# Design review: a minibinder against a Rhodospirillaceae cyclic nucleotide-binding protein

The target is a cyclic nucleotide-binding domain-containing protein from a Rhodospirillaceae bacterium.

Target sequence: MDMEQKSYSGGEIIFSEGDDGDSAFLVASGAVEISMMSEKGKEVLGTIKQGQMFGEMALISDKPRSATAAAASDTICILVPQIVFDSELKGSSALMQSLVINLIGHIRSLMGQLDDARKVPDVIFHRPTDHKTYTRDD

Starting binder sequence: SLSSEEIEEQFKEMMKMLKELLKLKEKILKKPSRELKIELVKVYIQIQNKFPLGSPFGLLAFLASMEIAKDVL

The predicted pose of the binder on its target:
């Protein structure tokens, strides 16, 4: 599958907050500035660096773009269409998806334990990956 | 390659940042606020930059931060 590339000059808008969007973007070179409008005007929220993805939230939440993305410098992006994004996410192992859900649940439990002045949970750290299962030395 | 101490430190930092993100989500769910959404996106981007996709916890951090943020963005 050939992935579409797009080039942007520094300052060029890639998408605006409120736009419909059906793709995410991977920064192949350059950088992308993320901003939102507040009561005080435009707020820069951060920079997406080479090798990182942006624009994925519209794909996950099924909502319009949550922020404006603009090239911070001359930038090349690889477009990741919704179909490809869903396929790569579903390509994650069931174990990884379970770890994500369990991790979020563990964090919630710790937050509740701080409220109750209790802490216990064995974090994923104490039940690490089985290195024999995942090592190359079989 | 990273030592076991470095891996544990990175994991603890990821947990700390995900906790901050989850706290912001809970605040937004209680009382929606544009300012809180802005702060949430800032932390979301900080997580992606701290744990790049090619790093040991990058995929986990990416997936967890998306799961947390999807309901409020």
């Amino acid at each position: 599958m050939d992935m579409e590339q797009k080039s942007y000059s520094g300052g060029e808008i890639i998408f605006s907050e409120g736009d419909d969007g059906d793709s995410a973007f991977l920064v192949a070179s350059g950088a992308v500035e993320i901003s939102m409008m507040s009561e005080k005007g435009k707020e820069v929220l951060g920079t997406i660096k080479q090798g990182q993805m942006f624009g994925e939230m519209a794909l996950i939440s099924d909502k319009p773009r949550s922020a404006t993305a603009a090239a911070a410098s001359d930038t090349i992006c690889i477009l990741v269409p919704q179909i490809v994004f869903d396929s790569e996410l579903k390509g994650s192992s069931a174990l990884m998806q379970s770890l994500v859900i369990n991790l979020i649940g563990h964090i919630r439990s710790l937050m509740g334990q701080l409220d109750d002045a209790r802490k216990v949970p064995d974090v994923i750290f104490h039940r690490p990956t089985d290195h024999k299962t995942y090592t190359r030395d079989d | 390659s990273l030592s076991s101490e470095e891996i544990e430190e990175q994991f603890k930092e990821m947990m700390k940042m995900l906790k901050e993100l989850l706290k912001l989500k809970e605040k937004i769910l209680k009382k929606p606020s544009r300012e809180l959404k802005i702060e949430l996106v800032k932390v979301y981007i900080q997580i992606q930059n701290k744990f790049p996709l090619g790093s040991p916890f990058g995929l986990l951090a990416f997936l967890a931060s998306m799961e947390i943020a999807k309901d409020v963005l």

Every structure and outcome here is a computed prediction, with no affinity measurement behind it.

## Binder helices 2 and 3, near target Glu56 and Leu45

The first candidate makes two mutations in the starting binder, tyrosine 44 to leucine and phenylalanine 62 to leucine. Tyr44, on helix 2, hydrogen-bonds to target Glu56 and lies against both it and Met57. Phe62, on binder helix 3, rests on target Met53 and Glu56.

The pair underperforms in silico, leaving the starting design as the running best. Leu44 finds no stable partner, and Leu62 only grazes target Glu56. Leucine is shorter than either aromatic residue and its side chain cannot hydrogen-bond, which probably explains the loss, though the two mutations cannot be judged separately.

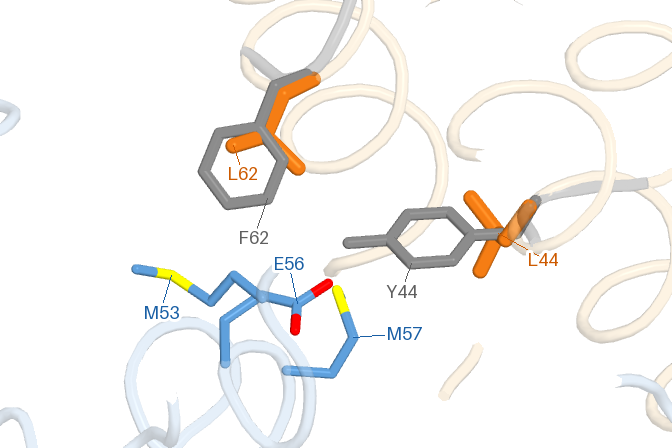
Binder tyrosine 44 to leucine and phenylalanine 62 to leucine, with old side chains in gray, new ones in orange, and target Met53, Glu56 and Met57 in blue. In every panel, a dashed line is a polar contact in that particular model; only those that persist from model to model count as bonds in the text.

Also on binder helix 2, lysine 42 to histidine replaces a side chain that leans on target Leu45. This candidate is predicted to bind worse. His42 makes a hydrogen bond to the backbone of target Leu45, while binder Asn49 loses touch with target Lys49. The new bond may not make up for exchanging a flexible, charged chain for a rigid ring.

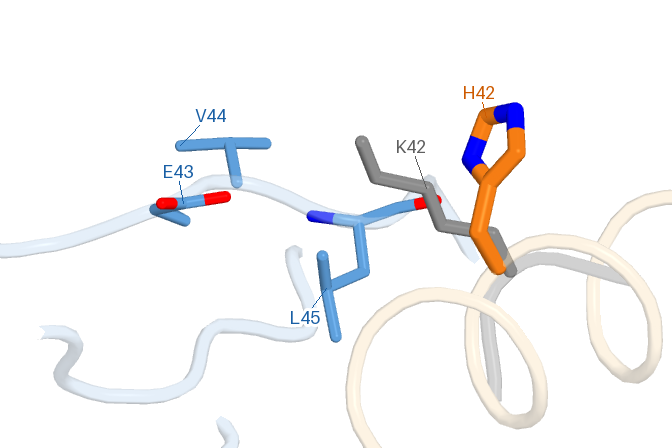
Binder lysine 42 to histidine, beside target Glu43, Val44 and Leu45.

## Along binder helix 1

Leucine 22 to glutamate changes a binder residue that sits against Ile107, Arg108 and Met111 on a target helix. It underperforms the running best in silico. Glu22 holds no lasting contact, and the loss spreads: binder Met15 leaves target Leu103, and binder Leu18 and Lys19 leave target Ile107, although binder Lys42 gains target Glu43. In this background, a charge facing a largely hydrophobic surface seems to loosen helix 1.

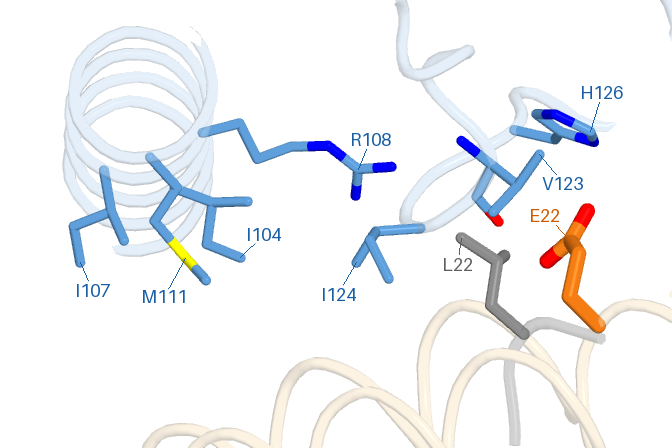
Binder leucine 22 to glutamate, with target residues including Ile104, Ile107, Arg108 and Met111.

The next candidate combines isoleucine 7 to leucine with lysine 19 to methionine. Binder Ile7 has no consistent contact with the target, whereas Lys19 lies across target Ile107 and Met111.

The combination is predicted to bind better and becomes the running best, so both mutations carry forward. Leu7 remains unengaged. Met19 keeps the lysine's partners and also reaches target Leu110 and Leu114. A flexible, uncharged side chain suits this hydrophobic patch and offers a plausible explanation, but neither mutation is tested alone.

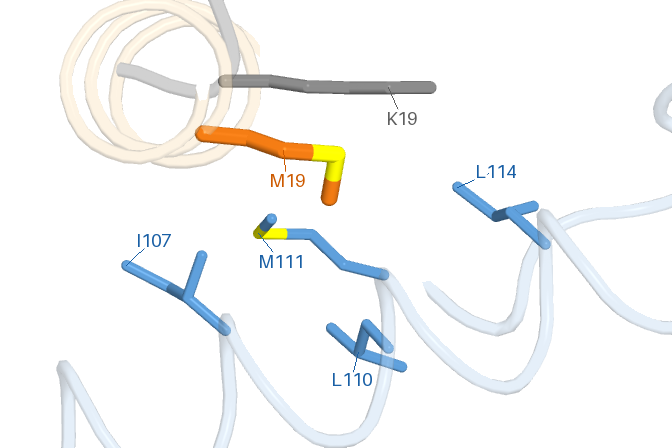
Binder lysine 19 to methionine, among target Ile107, Leu110, Met111 and Leu114.

Glutamate 8 to tyrosine alters a position near the start of binder helix 1 that has no regular target partner. The candidate underperforms in silico and is dropped. Tyr8 forms no stable contact either, so the contacts do not explain the result.

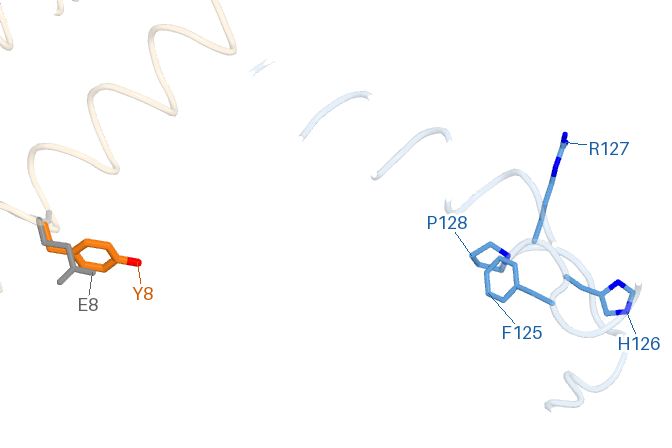
Binder glutamate 8 to tyrosine, with target Phe125, His126, Arg127 and Pro128.

Glutamate 8 to tryptophan puts a larger ring in place of the same unengaged binder residue. Predicted binding is again worse. Trp8 also fails to settle on the target. Lost negative charge or an exposed aromatic ring could be responsible, but the contacts support neither idea directly.

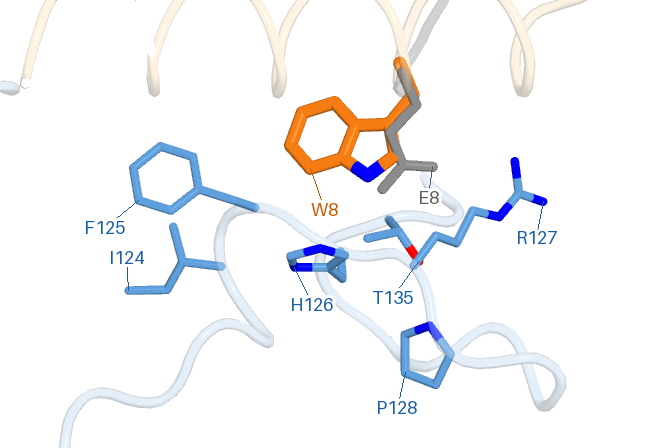
Binder glutamate 8 to tryptophan, with target Ile124 through Pro128 and Thr135.

Farther along the binder helix, lysine 23 to leucine replaces a residue that touches target Met111. The candidate is about level with the running best in silico and is not kept. Leu23 touches the same methionine and nothing more, suggesting that added hydrophobicity finds no further surface to cover here.

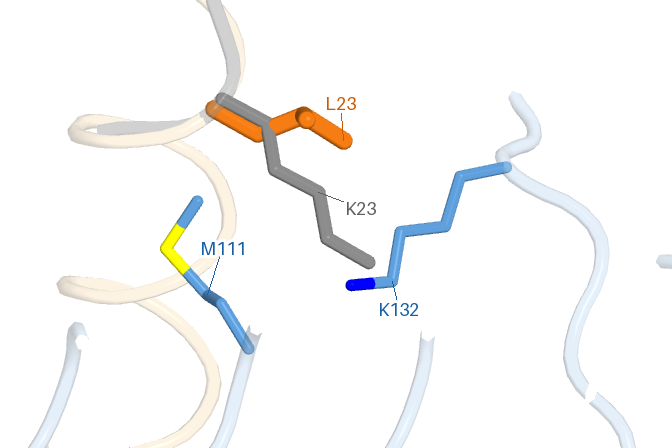
Binder lysine 23 to leucine, with target Met111 and Lys132.

Glutamate 8 to aspartate shortens the binder's unpartnered acidic side chain while keeping its charge. Predicted binding hardly changes, and Glu8 stays. Asp8 has no persistent contact, and binder Arg34 parts from target Met36 at no evident cost. Set beside the two aromatic variants, this hints that position 8 prefers an acidic or smaller polar residue, for reasons the interface does not reveal.

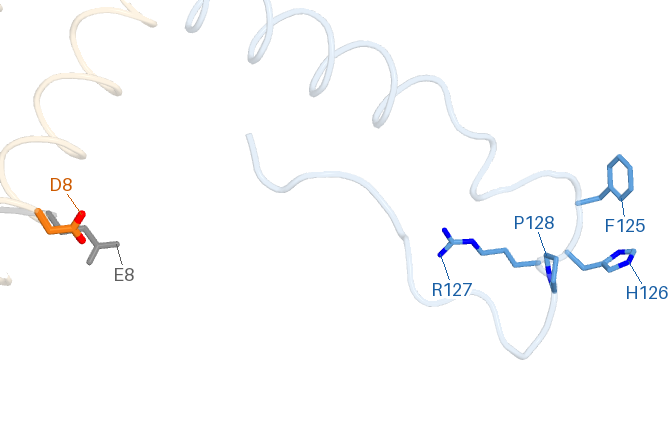
Binder glutamate 8 to aspartate, with target Phe125, His126, Arg127 and Pro128.

Lysine 23 to tyrosine brings an aromatic ring to the binder position that meets target Met111. It performs much like the running best in silico and is set aside. Tyr23 still reaches only that methionine, so the larger side chain apparently adds nothing useful.

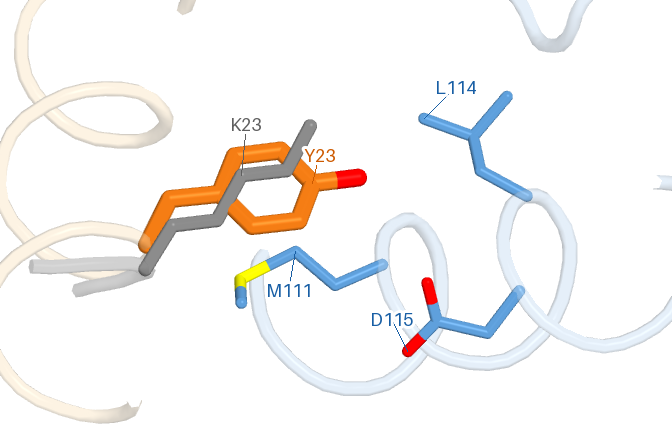
Binder lysine 23 to tyrosine, with target Met111, Leu114 and Asp115.

## Binder helices 3 and 2, near target Ile104 and Met57

On binder helix 3, isoleucine 68 to serine replaces a branched hydrophobic residue that rests against target Ile104. The candidate is predicted to bind about as well as the running best, which keeps Ile68. Ser68 only brushes target Ile104, and contacts lapse between binder Leu22 and target Arg108 and between binder Glu67 and target Val100. This packing appears to contribute little.

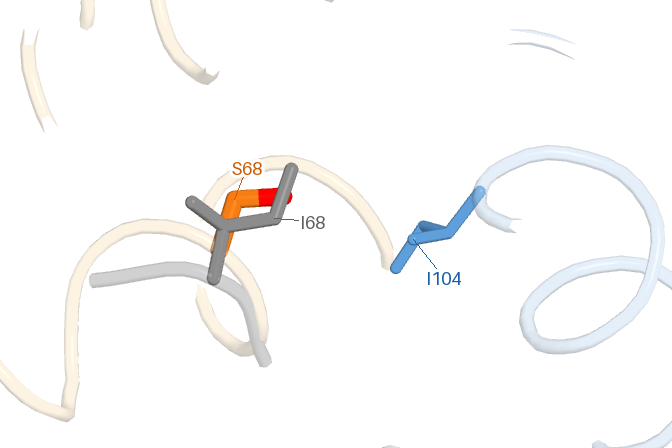
Binder isoleucine 68 to serine, beside target Ile104.

Methionine 66 to tryptophan changes a binder side chain that, in the running best, nestles among target Glu56, Ile60 and Phe85. It underperforms in silico by a wide margin. Trp66 still meets target Ile60 and Phe85 but trades Glu56 for Met57, and binder Arg34 loses its contact with target Met36. Since both side chains are hydrophobic, shape is the likely problem: methionine can bend to fit a recess that may not accommodate a broad, rigid indole.

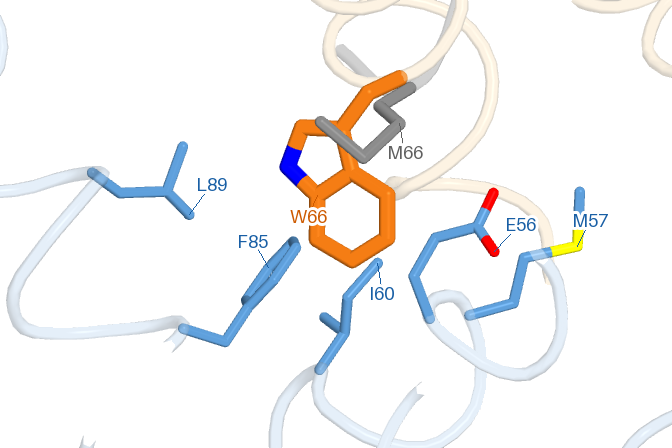
Binder methionine 66 to tryptophan, among target Glu56, Met57, Ile60, Phe85 and Leu89.

Tyrosine 44 to leucine and phenylalanine 62 to leucine now recur in the binder carrying Leu7 and Met19. As before, Tyr44 hydrogen-bonds to target Glu56 and touches Met57, while binder Phe62 covers target Met53 and Glu56.

The pair is once more predicted to bind worse. Leu44 is disengaged, and Leu62 scarcely reaches target Glu56. Elsewhere, binder Val41 meets target Met36, binder Gln48 hydrogen-bonds to the backbone of target Met53, and binder Asn49 hydrogen-bonds to target Gln52. These gains seem insufficient to offset what is lost around target Glu56.

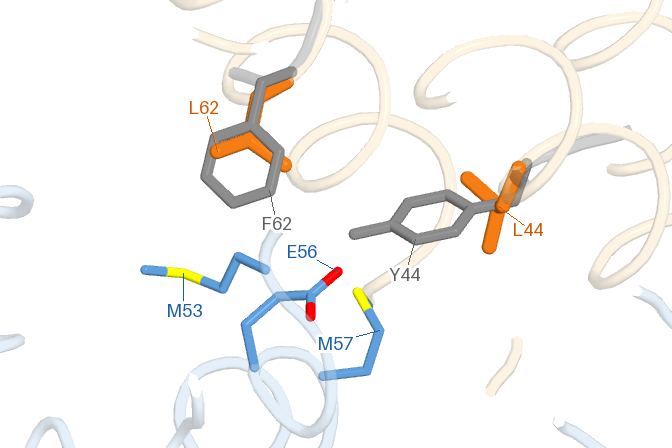
Binder tyrosine 44 to leucine and phenylalanine 62 to leucine, with target Met53, Glu56 and Met57.

## The binder's amino terminus and the middle of helix 3

Glutamate 5 to aspartate trims a residue early in binder helix 1 that makes no sustained target contact. The prediction is essentially unchanged, and the mutation is not retained. Asp5 is equally unengaged, consistent with a conservative change outside the binding surface.

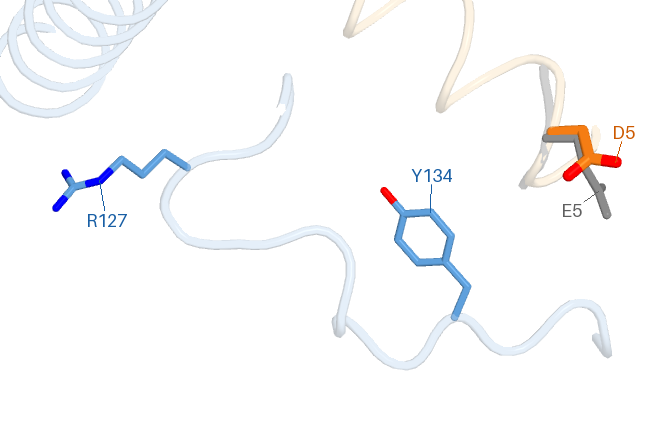
Binder glutamate 5 to aspartate, with target Arg127 and Tyr134.

Alanine 64 to leucine enlarges a binder helix 3 residue that only just reaches target Val100, Leu103 and Ile104. The candidate roughly matches the running best in silico, so Ala64 remains. Leu64 makes fuller contact with those residues, but binder Met15 and Leu60 both lose target Leu103. The larger side chain may simply take over surface that its neighbors already covered.

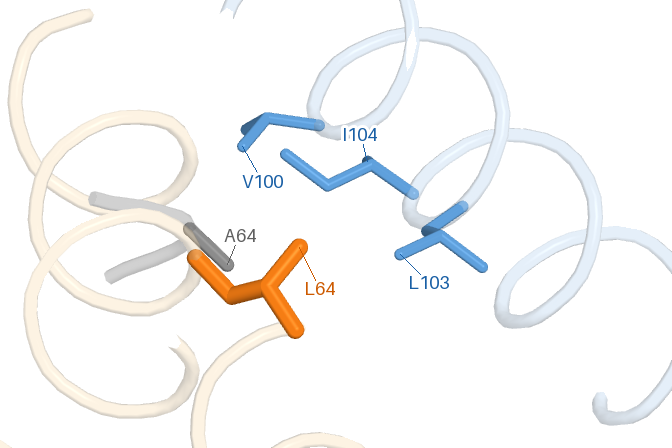
Binder alanine 64 to leucine, facing target Val100, Leu103 and Ile104.

## Binder helix 2 opposite target Glu56

Tyrosine 44 to lysine replaces the binder residue that hydrogen-bonds to target Glu56 and lies against it and Met57, this time leaving binder Phe62 in place.

The candidate outperforms the running best in silico and takes its place, carrying Lys44 forward with Leu7 and Met19. Lys44 forms a salt bridge with target Glu56 and still touches Met57. Binder Gln48 also gains contact with target Gln52 and a hydrogen bond to the backbone of target Met53. An aromatic ring is evidently unnecessary here. What probably matters is reaching the glutamate with a complementary group, which tyrosine does with a hydroxyl and lysine with a positive charge, and which leucine cannot do.

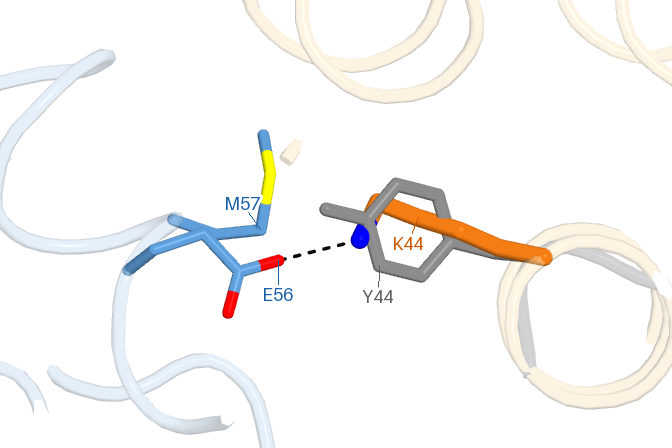
Binder tyrosine 44 to lysine, beside target Glu56 and Met57.

## The target helix from Val100 to Leu114

Lysine 23 to glutamate reverses the charge of the binder residue adjoining target Met111. Predicted binding stays about the same, and Lys23 is retained. Glu23 keeps that contact, as leucine and tyrosine do, so the position appears largely indifferent to side-chain chemistry.

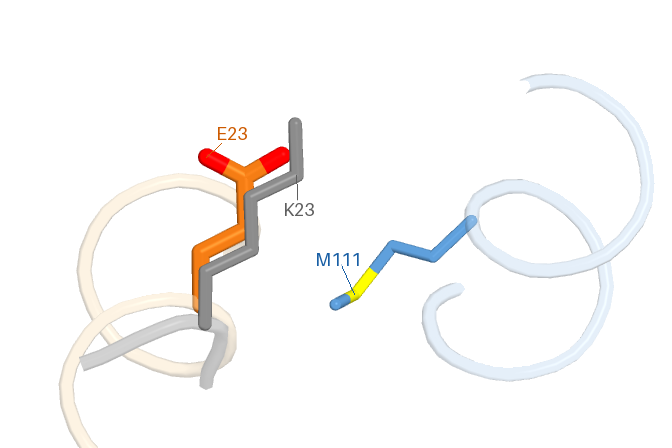
Binder lysine 23 to glutamate, beside target Met111.

Leucine 22 to glutamate returns, now in the binder with Leu7, Met19 and Lys44, where Leu22 still lies against target Ile107, Arg108 and Met111.

This time the mutation is about neutral in silico, and it is not kept. Glu22 preserves the leucine's contacts and forms a salt bridge with target Arg108. Binder Glu26 loses its own bridge to that arginine, and binder Glu67 leaves target Val100 and Ile101. One salt bridge thus seems to substitute for another. Met19 may steady helix 1 enough to tolerate the charge, but the two backgrounds also differ at other positions.

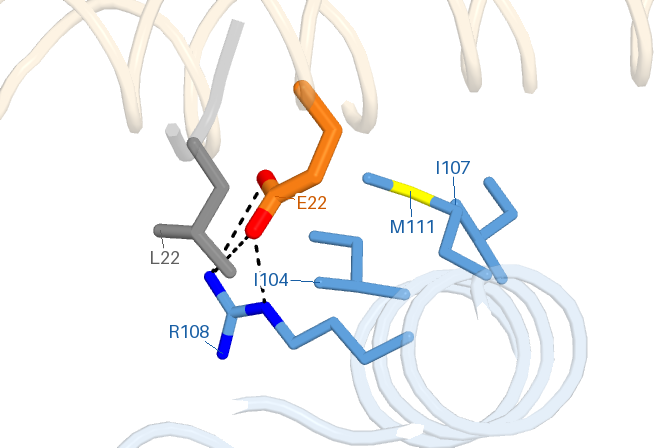
Binder leucine 22 to glutamate, with target Ile104, Ile107, Arg108 and Met111.

Alanine 64 to glutamine puts a longer, polar side chain where the binder lightly touches target Val100, Leu103 and Ile104. The candidate is predicted to bind worse. The binder shifts on the target, and Gln64 has no stable contact. Binder Leu18 loses target Ile107 and binder Met19 loses target Met111 and Leu114, while binder Asn49 gains target Lys49. Because leucine is tolerated here, the likelier cause is an amide facing hydrophobic residues, rather than size alone.

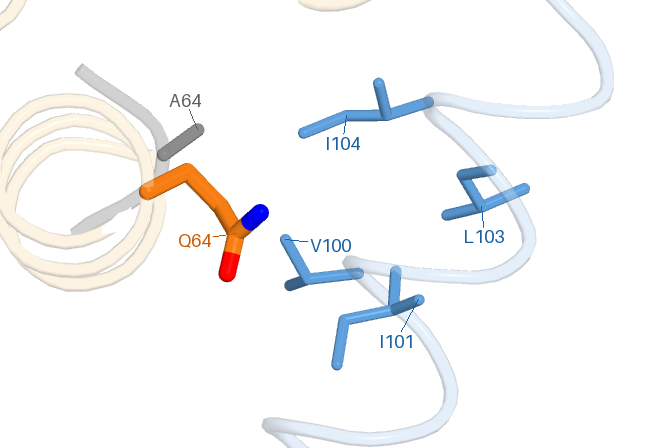
Binder alanine 64 to glutamine, with target Val100, Ile101, Leu103 and Ile104.

## The whole interface

The best design overall carries isoleucine 7 to leucine, lysine 19 to methionine and tyrosine 44 to lysine. It is predicted to bind far better than the starting design, and its interface is modelled with confidence.

Final binder sequence: SLSSEELEEQFKEMMKMLMELLKLKEKILKKPSRELKIELVKVKIQIQNKFPLGSPFGLLAFLASMEIAKDVL

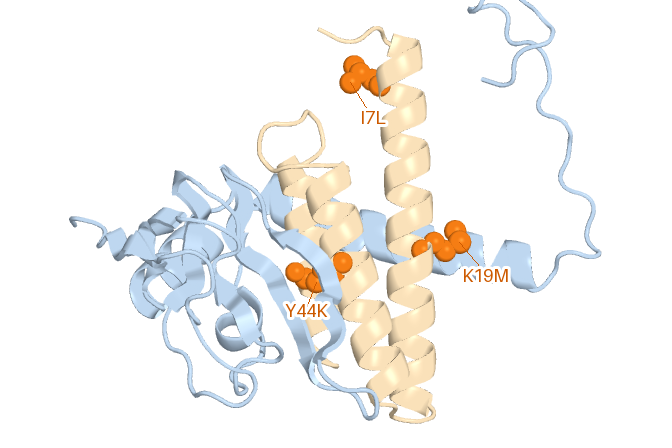
The final complex, with the target in pale blue, the binder in pale orange and the side chains that differ from the start as orange spheres.

Along the target helix from Val100 to Leu114, the predictions favor a mostly hydrophobic binder face, supplied by Met15, Leu18, Met19 and Leu22 on helix 1 and by Leu60 and Leu63 on helix 3. Methionine suits binder position 19, with the caveat that it arrives together with Leu7. Leucine is the safer choice at 22, where tolerance of glutamate depends on the background. Position 64 accepts nonpolar alanine or leucine.

Around target Glu56 and Met57, the predictions favor a long, positively charged side chain at binder position 44 and a flexible hydrophobic one, methionine, at 66. Keeping binder Phe62 is prudent, although it is never changed alone. On the target's strands, binder Ile38, Val41 and Ile45 provide hydrophobic contact but go untested, and binder Lys42, which pairs with target Glu43 in the final model, is preferred to histidine.

The binder changes to avoid, by these predictions, are tryptophan at 66 above all, then glutamine at 64, leucines at 44 and 62 together, and aromatic residues at 8. The substitutions tried at 5, 23 and 68 make little difference. A new contact alone is a poor guide to predicted improvement, so each mutation is best judged together with what the rest of the binder gains or gives up.